The target is an HTH lysR-type domain-containing protein from Tetragenococcus.

Target sequence: MKIQDLIYFKHLVDSTSFTKTAETFFVSQPSISLTLKRLEEEFNVQLITRDRTSRNFQLRPEGEILYKNAGKIIDLLTATKQEMDNLETQTVQLGFLPTIGGFYLPKMLPAMSKLTPIYT

Starting nanobody sequence: QVKLEESGGGLVQAGGSLRLSCAASGRDFRFYSMGWFRQTPGKERELVAAIDRDGSDTHYADSVKGRFTISRDNAKSTVYLQMNSLKPEDTAVYYCAATGMLTAKQYWGPGTQVTVSS

This is the structural model for those sequences.
């Protein structure tokens, strides 16, 4: 199982479309079908029931559990990335102010004031 | 966040070749899947070619298989589309795009015009 499989599954359920999910992630529709297979094999369950004639699928109770928890996992990963992005911003904006104990941070202010594309 | 900028578009005769380049700036280029899309007026954007993060898996629209080749150079933060045996129906605006595996967020370049004359 890969984290990407959870991401694909969540979006598959949100869109109810293998094709739209594949388009969202720039992959083939068979790649999304393989994702579902890997998840079902990992958890040893069926996650959906699929009607071959109507292209509808129904989310089984096990699939609902995975969908809910996959959403929480994705939200946590998204928040984690935002904290990392904010750290880059804090480093550029803060300089030495929060640092006590002699840490060296590159002094960015002279370089930034000389570079026109970096406006404050 | 990643910023994308295409180059290499222009006017070319049918049967000719063009190579599109897409330069990415920002961090984490190697973590994005990359794609080339094209759009003609009045039509929805069409995926032309896609390549995964390490270049091991590629996908092409049926209309361009055997003529177009997508590649990437992660050291240069660049993705390429080699377009051979161009046809008038390949005339479109070509967009470079990136999709984040973590957030499904898509980033788009401004597009480059490719015009194939007969």

All structures here are computed, so every effect on binding is a prediction and not a measurement.

Scoring the first candidate, A98Q with M101H, against the target places it level with its parent, the starting design, in predicted binding. Both substitutions lie in the binder's CDR3. Residue 98 only grazes target F26, whether alanine or glutamine. H101 keeps methionine's packing against target Q4 and adds a hydrogen bond to it. Elsewhere, binder R27 loses its salt bridge to target D85, and binder L102 leaves target K81. The gain and losses may cancel, and the parent stays.

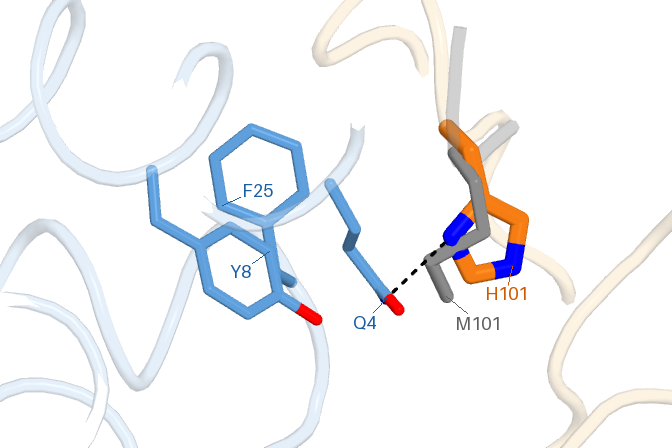
M101H beside target Q4, Y8 and F25, with the old side chain gray, the new one orange and target residues blue. These views use one predicted model apiece and draw its polar contacts as dashes; a bond that most other predictions lack is treated as absent in the text.

The binder is altered by H59Q, in CDR2, and its predicted grip on the target is kept as it was. Histidine hardly reaches target S28, whereas glutamine rests against target loop residues V27 and S28 and hydrogen bonds to the S28 backbone. Binder R27 moves away from the like charge of target K81, but binder L102 loses its packing there. A new hydrogen bond need not be a net gain, since its partners must first give up water.

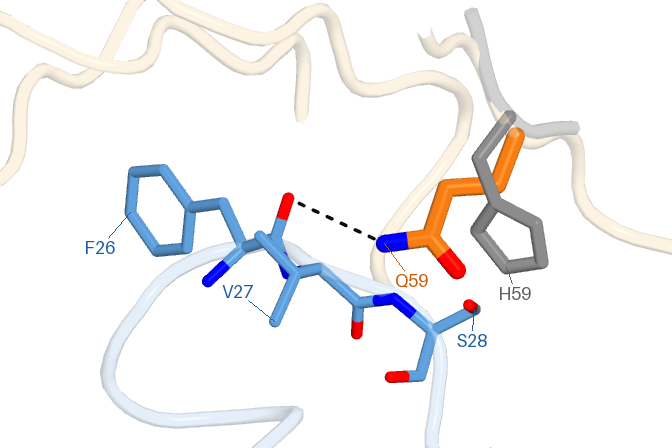
H59Q beside target F26, V27 and S28.

It is through L102Y, in CDR3, that the binder is next modified, and its predicted affinity holds steady. Leucine lies against L77 and K81 on a target helix, while tyrosine keeps only L77, and K81 forms a salt bridge with binder D28. The larger ring seems to trade one interaction for another, and it is not kept.

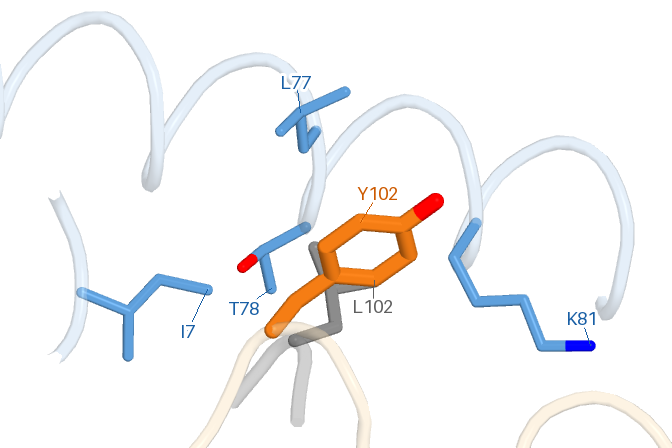
L102Y beside target I7, L77, T78 and K81.

Modelling A97L against the target places it below the parent. Binder A97, at the base of CDR3, presses its methyl group against target F26. With leucine, no reliable arrangement of the complex emerges, so its contacts are unknown. The likely reading is that there is too little room beside the ring for a larger, branched side chain.

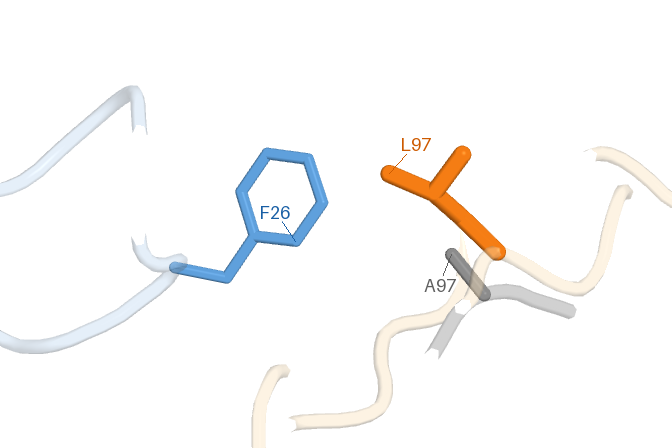
A97L beside target F26.

The substitution M101Q leaves the binder's computed grip unchanged. Glutamine exchanges packing against target Q4 for a hydrogen bond to it, while binder L102 gains contact with target T78 and loses target K81. As with histidine, a polar side chain aimed at Q4 brings no evident advantage, so methionine stays.

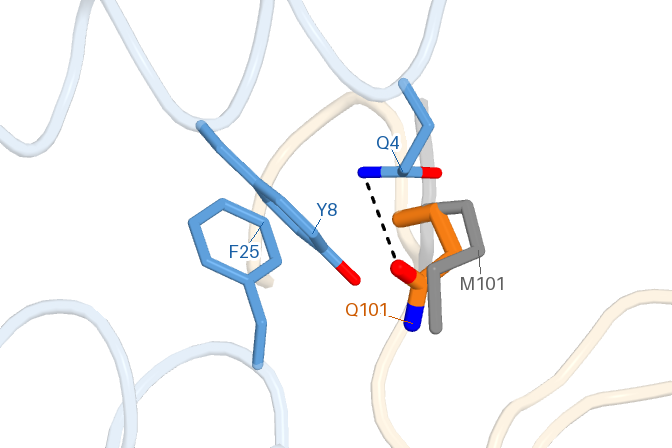
M101Q beside target Q4, Y8 and F25.

With T99Y, in CDR3, the binder's predicted affinity falls. Threonine sits against both F25 and F26 of the target, but the tyrosine candidate cannot be placed with confidence. Aromatic rings often pack well together, provided they have room, and this position probably has too little.

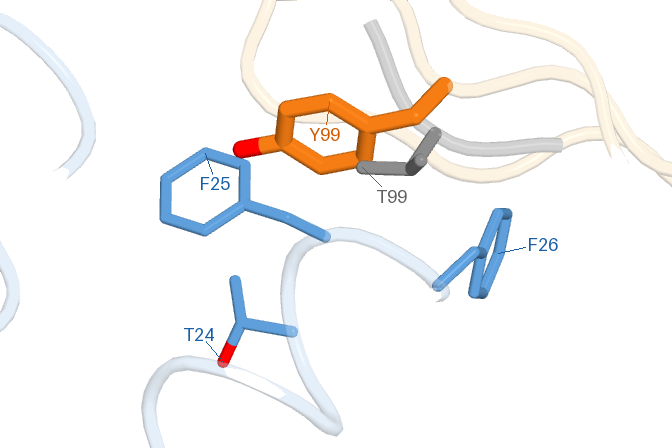
T99Y beside target T24, F25 and F26.

Scoring G35R, in CDR1, puts its predicted binding below the parent's. Binder G35 lies at the edge of contact with target F26, and the arginine candidate yields no trustworthy complex. A long, charged side chain plausibly crowds the space around the ring, where burying a charge would also be costly. The starting design remains the parent.

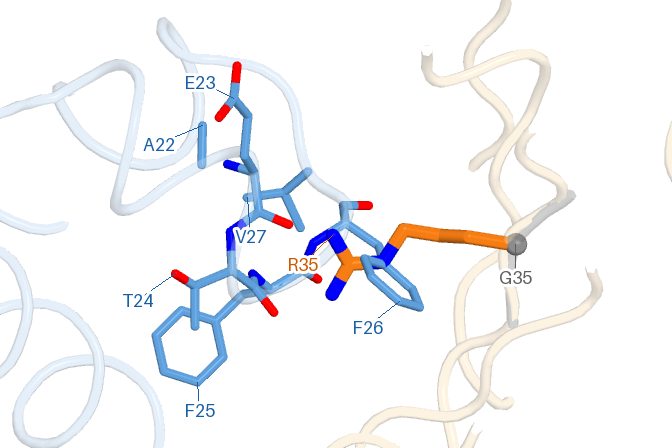
G35R, with the variant laid onto the parent's pose, beside target A22 through V27.

The binder is altered by T99A, and its modelled grip tightens. Alanine still packs against target F25 and F26, despite shedding a hydroxyl and a methyl group. Binder S33 now hydrogen bonds to the backbone of target F25, and binder D28 forms a salt bridge with target K81. Taken with the tyrosine result, this suggests that a small nonpolar side chain lets the target's rings settle more comfortably. This candidate becomes the parent.

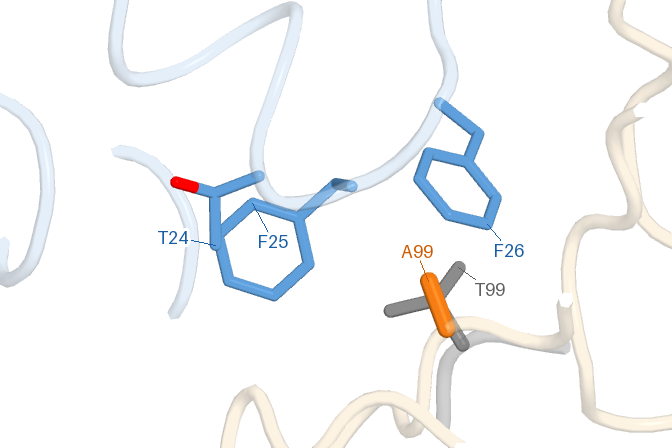
T99A beside target T24, F25 and F26.

When L102P and A104V are made together in CDR3, predicted affinity falls. In the parent, binder L102 contacts target L77 and binder A104 contacts target F25; the candidate has no dependable pose to compare. Proline restricts the backbone and valine adds bulk near F25. Either could disturb the loop, but their effects cannot be separated, and neither is kept.

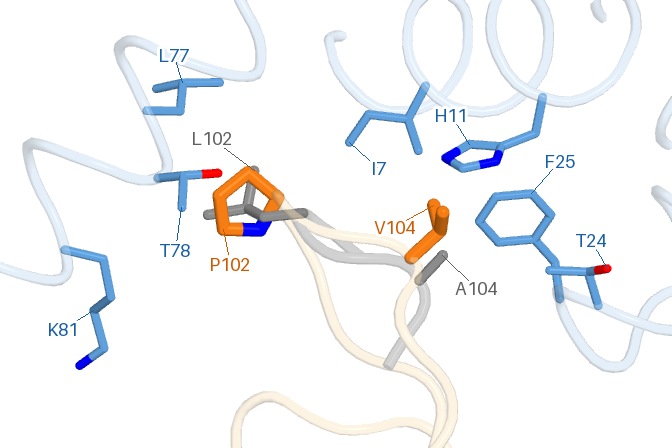
L102P and A104V among target residues including F25, L77 and K81.

Scoring A104G against the target places it above the parent in predicted binding. Removing the methyl group gives up packing against target F25, and glycine merely brushes target T24 and F25. Nearby, however, the backbone of binder M101 gains a hydrogen bond to target Q4. Glycine's small size or backbone freedom may let CDR3 adopt a better fit. A104G joins T99A in the parent.

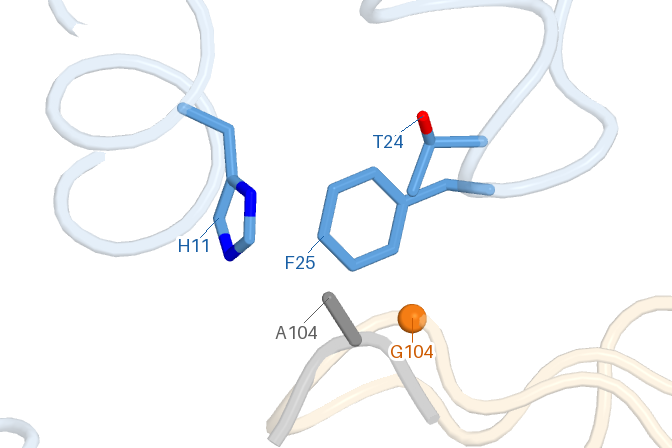
A104G beside target H11, T24 and F25.

The binder receives S33N in CDR1 and Q106H in CDR3, and its predicted grip is thereby tightened. N33 retains serine's hydrogen bond to the backbone of target F25, and its longer amide side chain also bonds to target Y8. H106 preserves glutamine's hydrogen bond to the target T24 backbone and its contact with F26, while adding packing against T24. Each substitution extends an existing interaction, though this candidate cannot tell us which matters more. Both are carried forward.

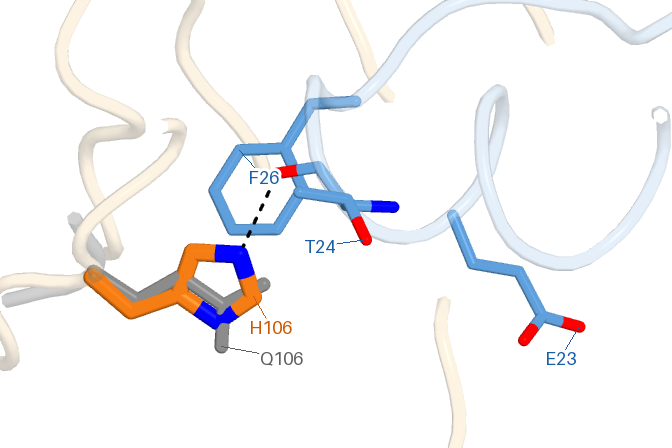
Q106H beside target E23, T24 and F26.

It is through T103S, in CDR3, that the new parent is modified, and its computed affinity holds steady. Threonine and serine alike only skim target H11, T24 and F25, so the lost methyl group seems to matter little. The backbone of binder L102 gains a hydrogen bond to target H11 without evident benefit, and threonine stays.

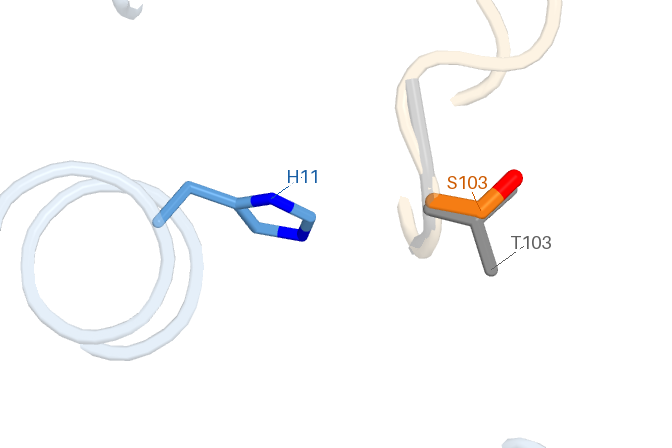
T103S beside target H11.

Modelling D57S with H106Q places the candidate level with the parent. In CDR2, D57 hydrogen bonds to target S31, whereas serine finds no lasting partner. The restored Q106 gives up packing against target T24, but bonds to the backbones of target E23 and T24 and still contacts F26. Binder N33 loses its bond to target Y8, while binder M101 gains packing against target Y8 and F25, and binder L102 against target T78. These exchanges appear to balance, and the parent keeps D57 and H106.

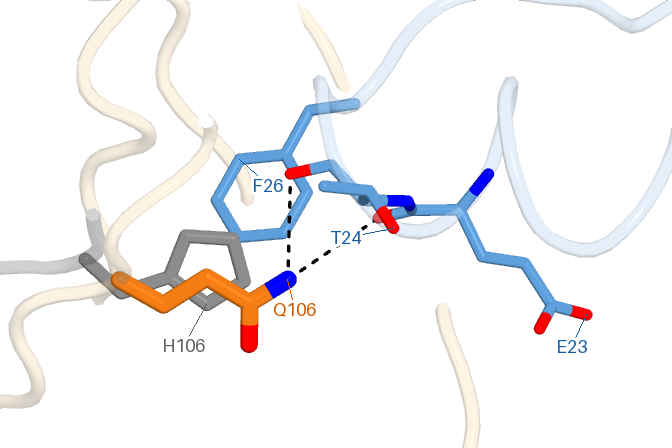
H106Q beside target E23, T24 and F26.

The binder is altered by M101I, and its expected grip tightens. Isoleucine keeps the backbone hydrogen bond to target Q4 but loses methionine's packing there. In CDR1, binder F31 comes to rest against target K81, while binder D28 nears the like charge of target D85. The local contacts do not explain the gain. One possibility is that a side chain branched near the backbone shapes CDR3 in a way that methionine, histidine and glutamine do not. M101I passes into the parent.

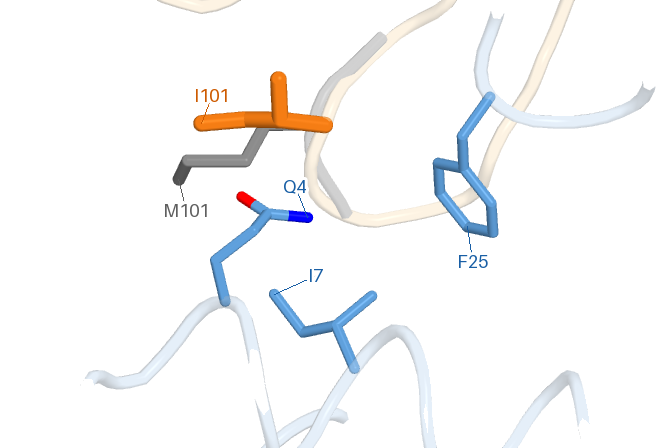
M101I beside target Q4, I7 and F25.

With A99G, the binder's predicted affinity falls steeply. Alanine packs against target F25 and F26, but glycine scarcely reaches F26, and the binder shifts on the target. Binder D28 and F31 lose their contacts with target K81. Binder R27 regains its salt bridge to target D85 as D28 withdraws from that residue, but also approaches the like charge of K81. Position 99 thus appears to have a narrow size optimum: threonine and tyrosine bring too much bulk, while glycine removes a methyl group that helps seat the rings.

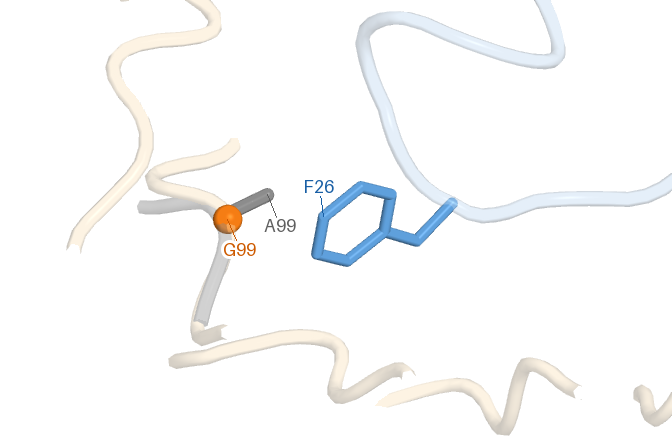
A99G beside target F26, with the old binder laid onto the new pose.

Scoring H106Y against the target places it far below the parent in predicted binding. Tyrosine makes the same contacts as histidine, bonding to the target T24 backbone and packing against T24 and F26. The differences lie elsewhere. Binder R27 loses its packing against target E88, binder D57 its bond to target S31, and binder I101 its backbone bond to target Q4, although it gains contact with target I7. The larger ring may preserve its own contacts at the expense of the wider fit, and it is not kept.

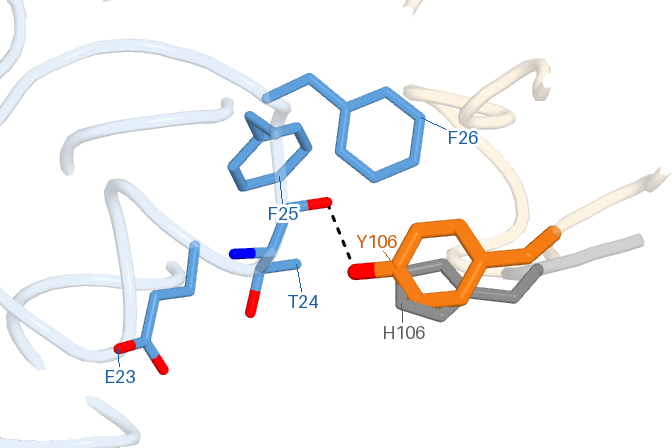
H106Y beside target E23, T24, F25 and F26.

The best design overall is therefore the one carrying S33N, T99A, M101I, A104G and Q106H. Its predicted binding is far better than that of the starting design, and its interface is modelled with confidence.

Final sequence: QVKLEESGGGLVQAGGSLRLSCAASGRDFRFYNMGWFRQTPGKERELVAAIDRDGSDTHYADSVKGRFTISRDNAKSTVYLQMNSLKPEDTAVYYCAAAGILTGKHYWGPGTQVTVSS

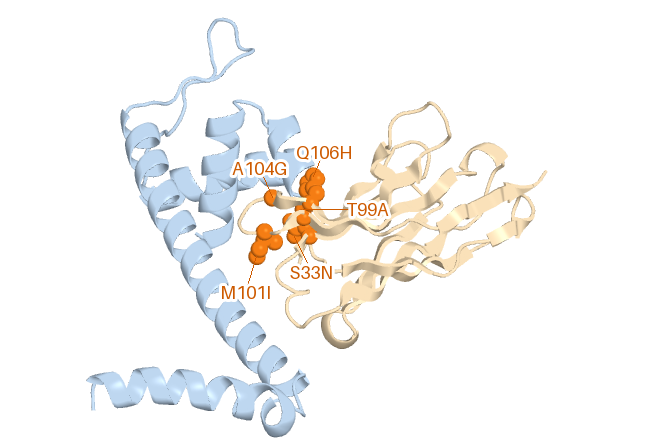
The whole final complex, with the target pale blue, the binder pale orange and side chains that differ from the start as orange spheres.

The predictions favor a binder that fits closely around target F25 and F26. Binder F37, A50, A97, A99 and H106 surround F26, with A99 also meeting F25. Small residues suit this region: glycine at 35 and 104, and alanine at 97 and 99.

Around those rings, the predictions favor moderately sized polar side chains that reach the target's backbone. Binder N33 bonds to target F25, as well as to Y8, and binder H106 to target T24, though these substitutions show their benefit only as a pair, and glutamine at 106 also appears workable. Isoleucine is preferred at binder position 101, where the backbone supplies the bond to target Q4. Farther out, binder R27 and D28 pair with the opposite charges of target E88 and K81, binder F31 and H59 rest against target K81 and S28, and binder D57 bonds to target S31.

The predictions disfavor bulk at binder positions 35, 97 and 99, glycine at 99, tyrosine at 106, and proline at 102 combined with valine at 104. Extra side-chain hydrogen bonds from 59 or 101 bring no clear gain. What this target appears to reward most is room for its two phenylalanines, with just enough side chain to hold them in place.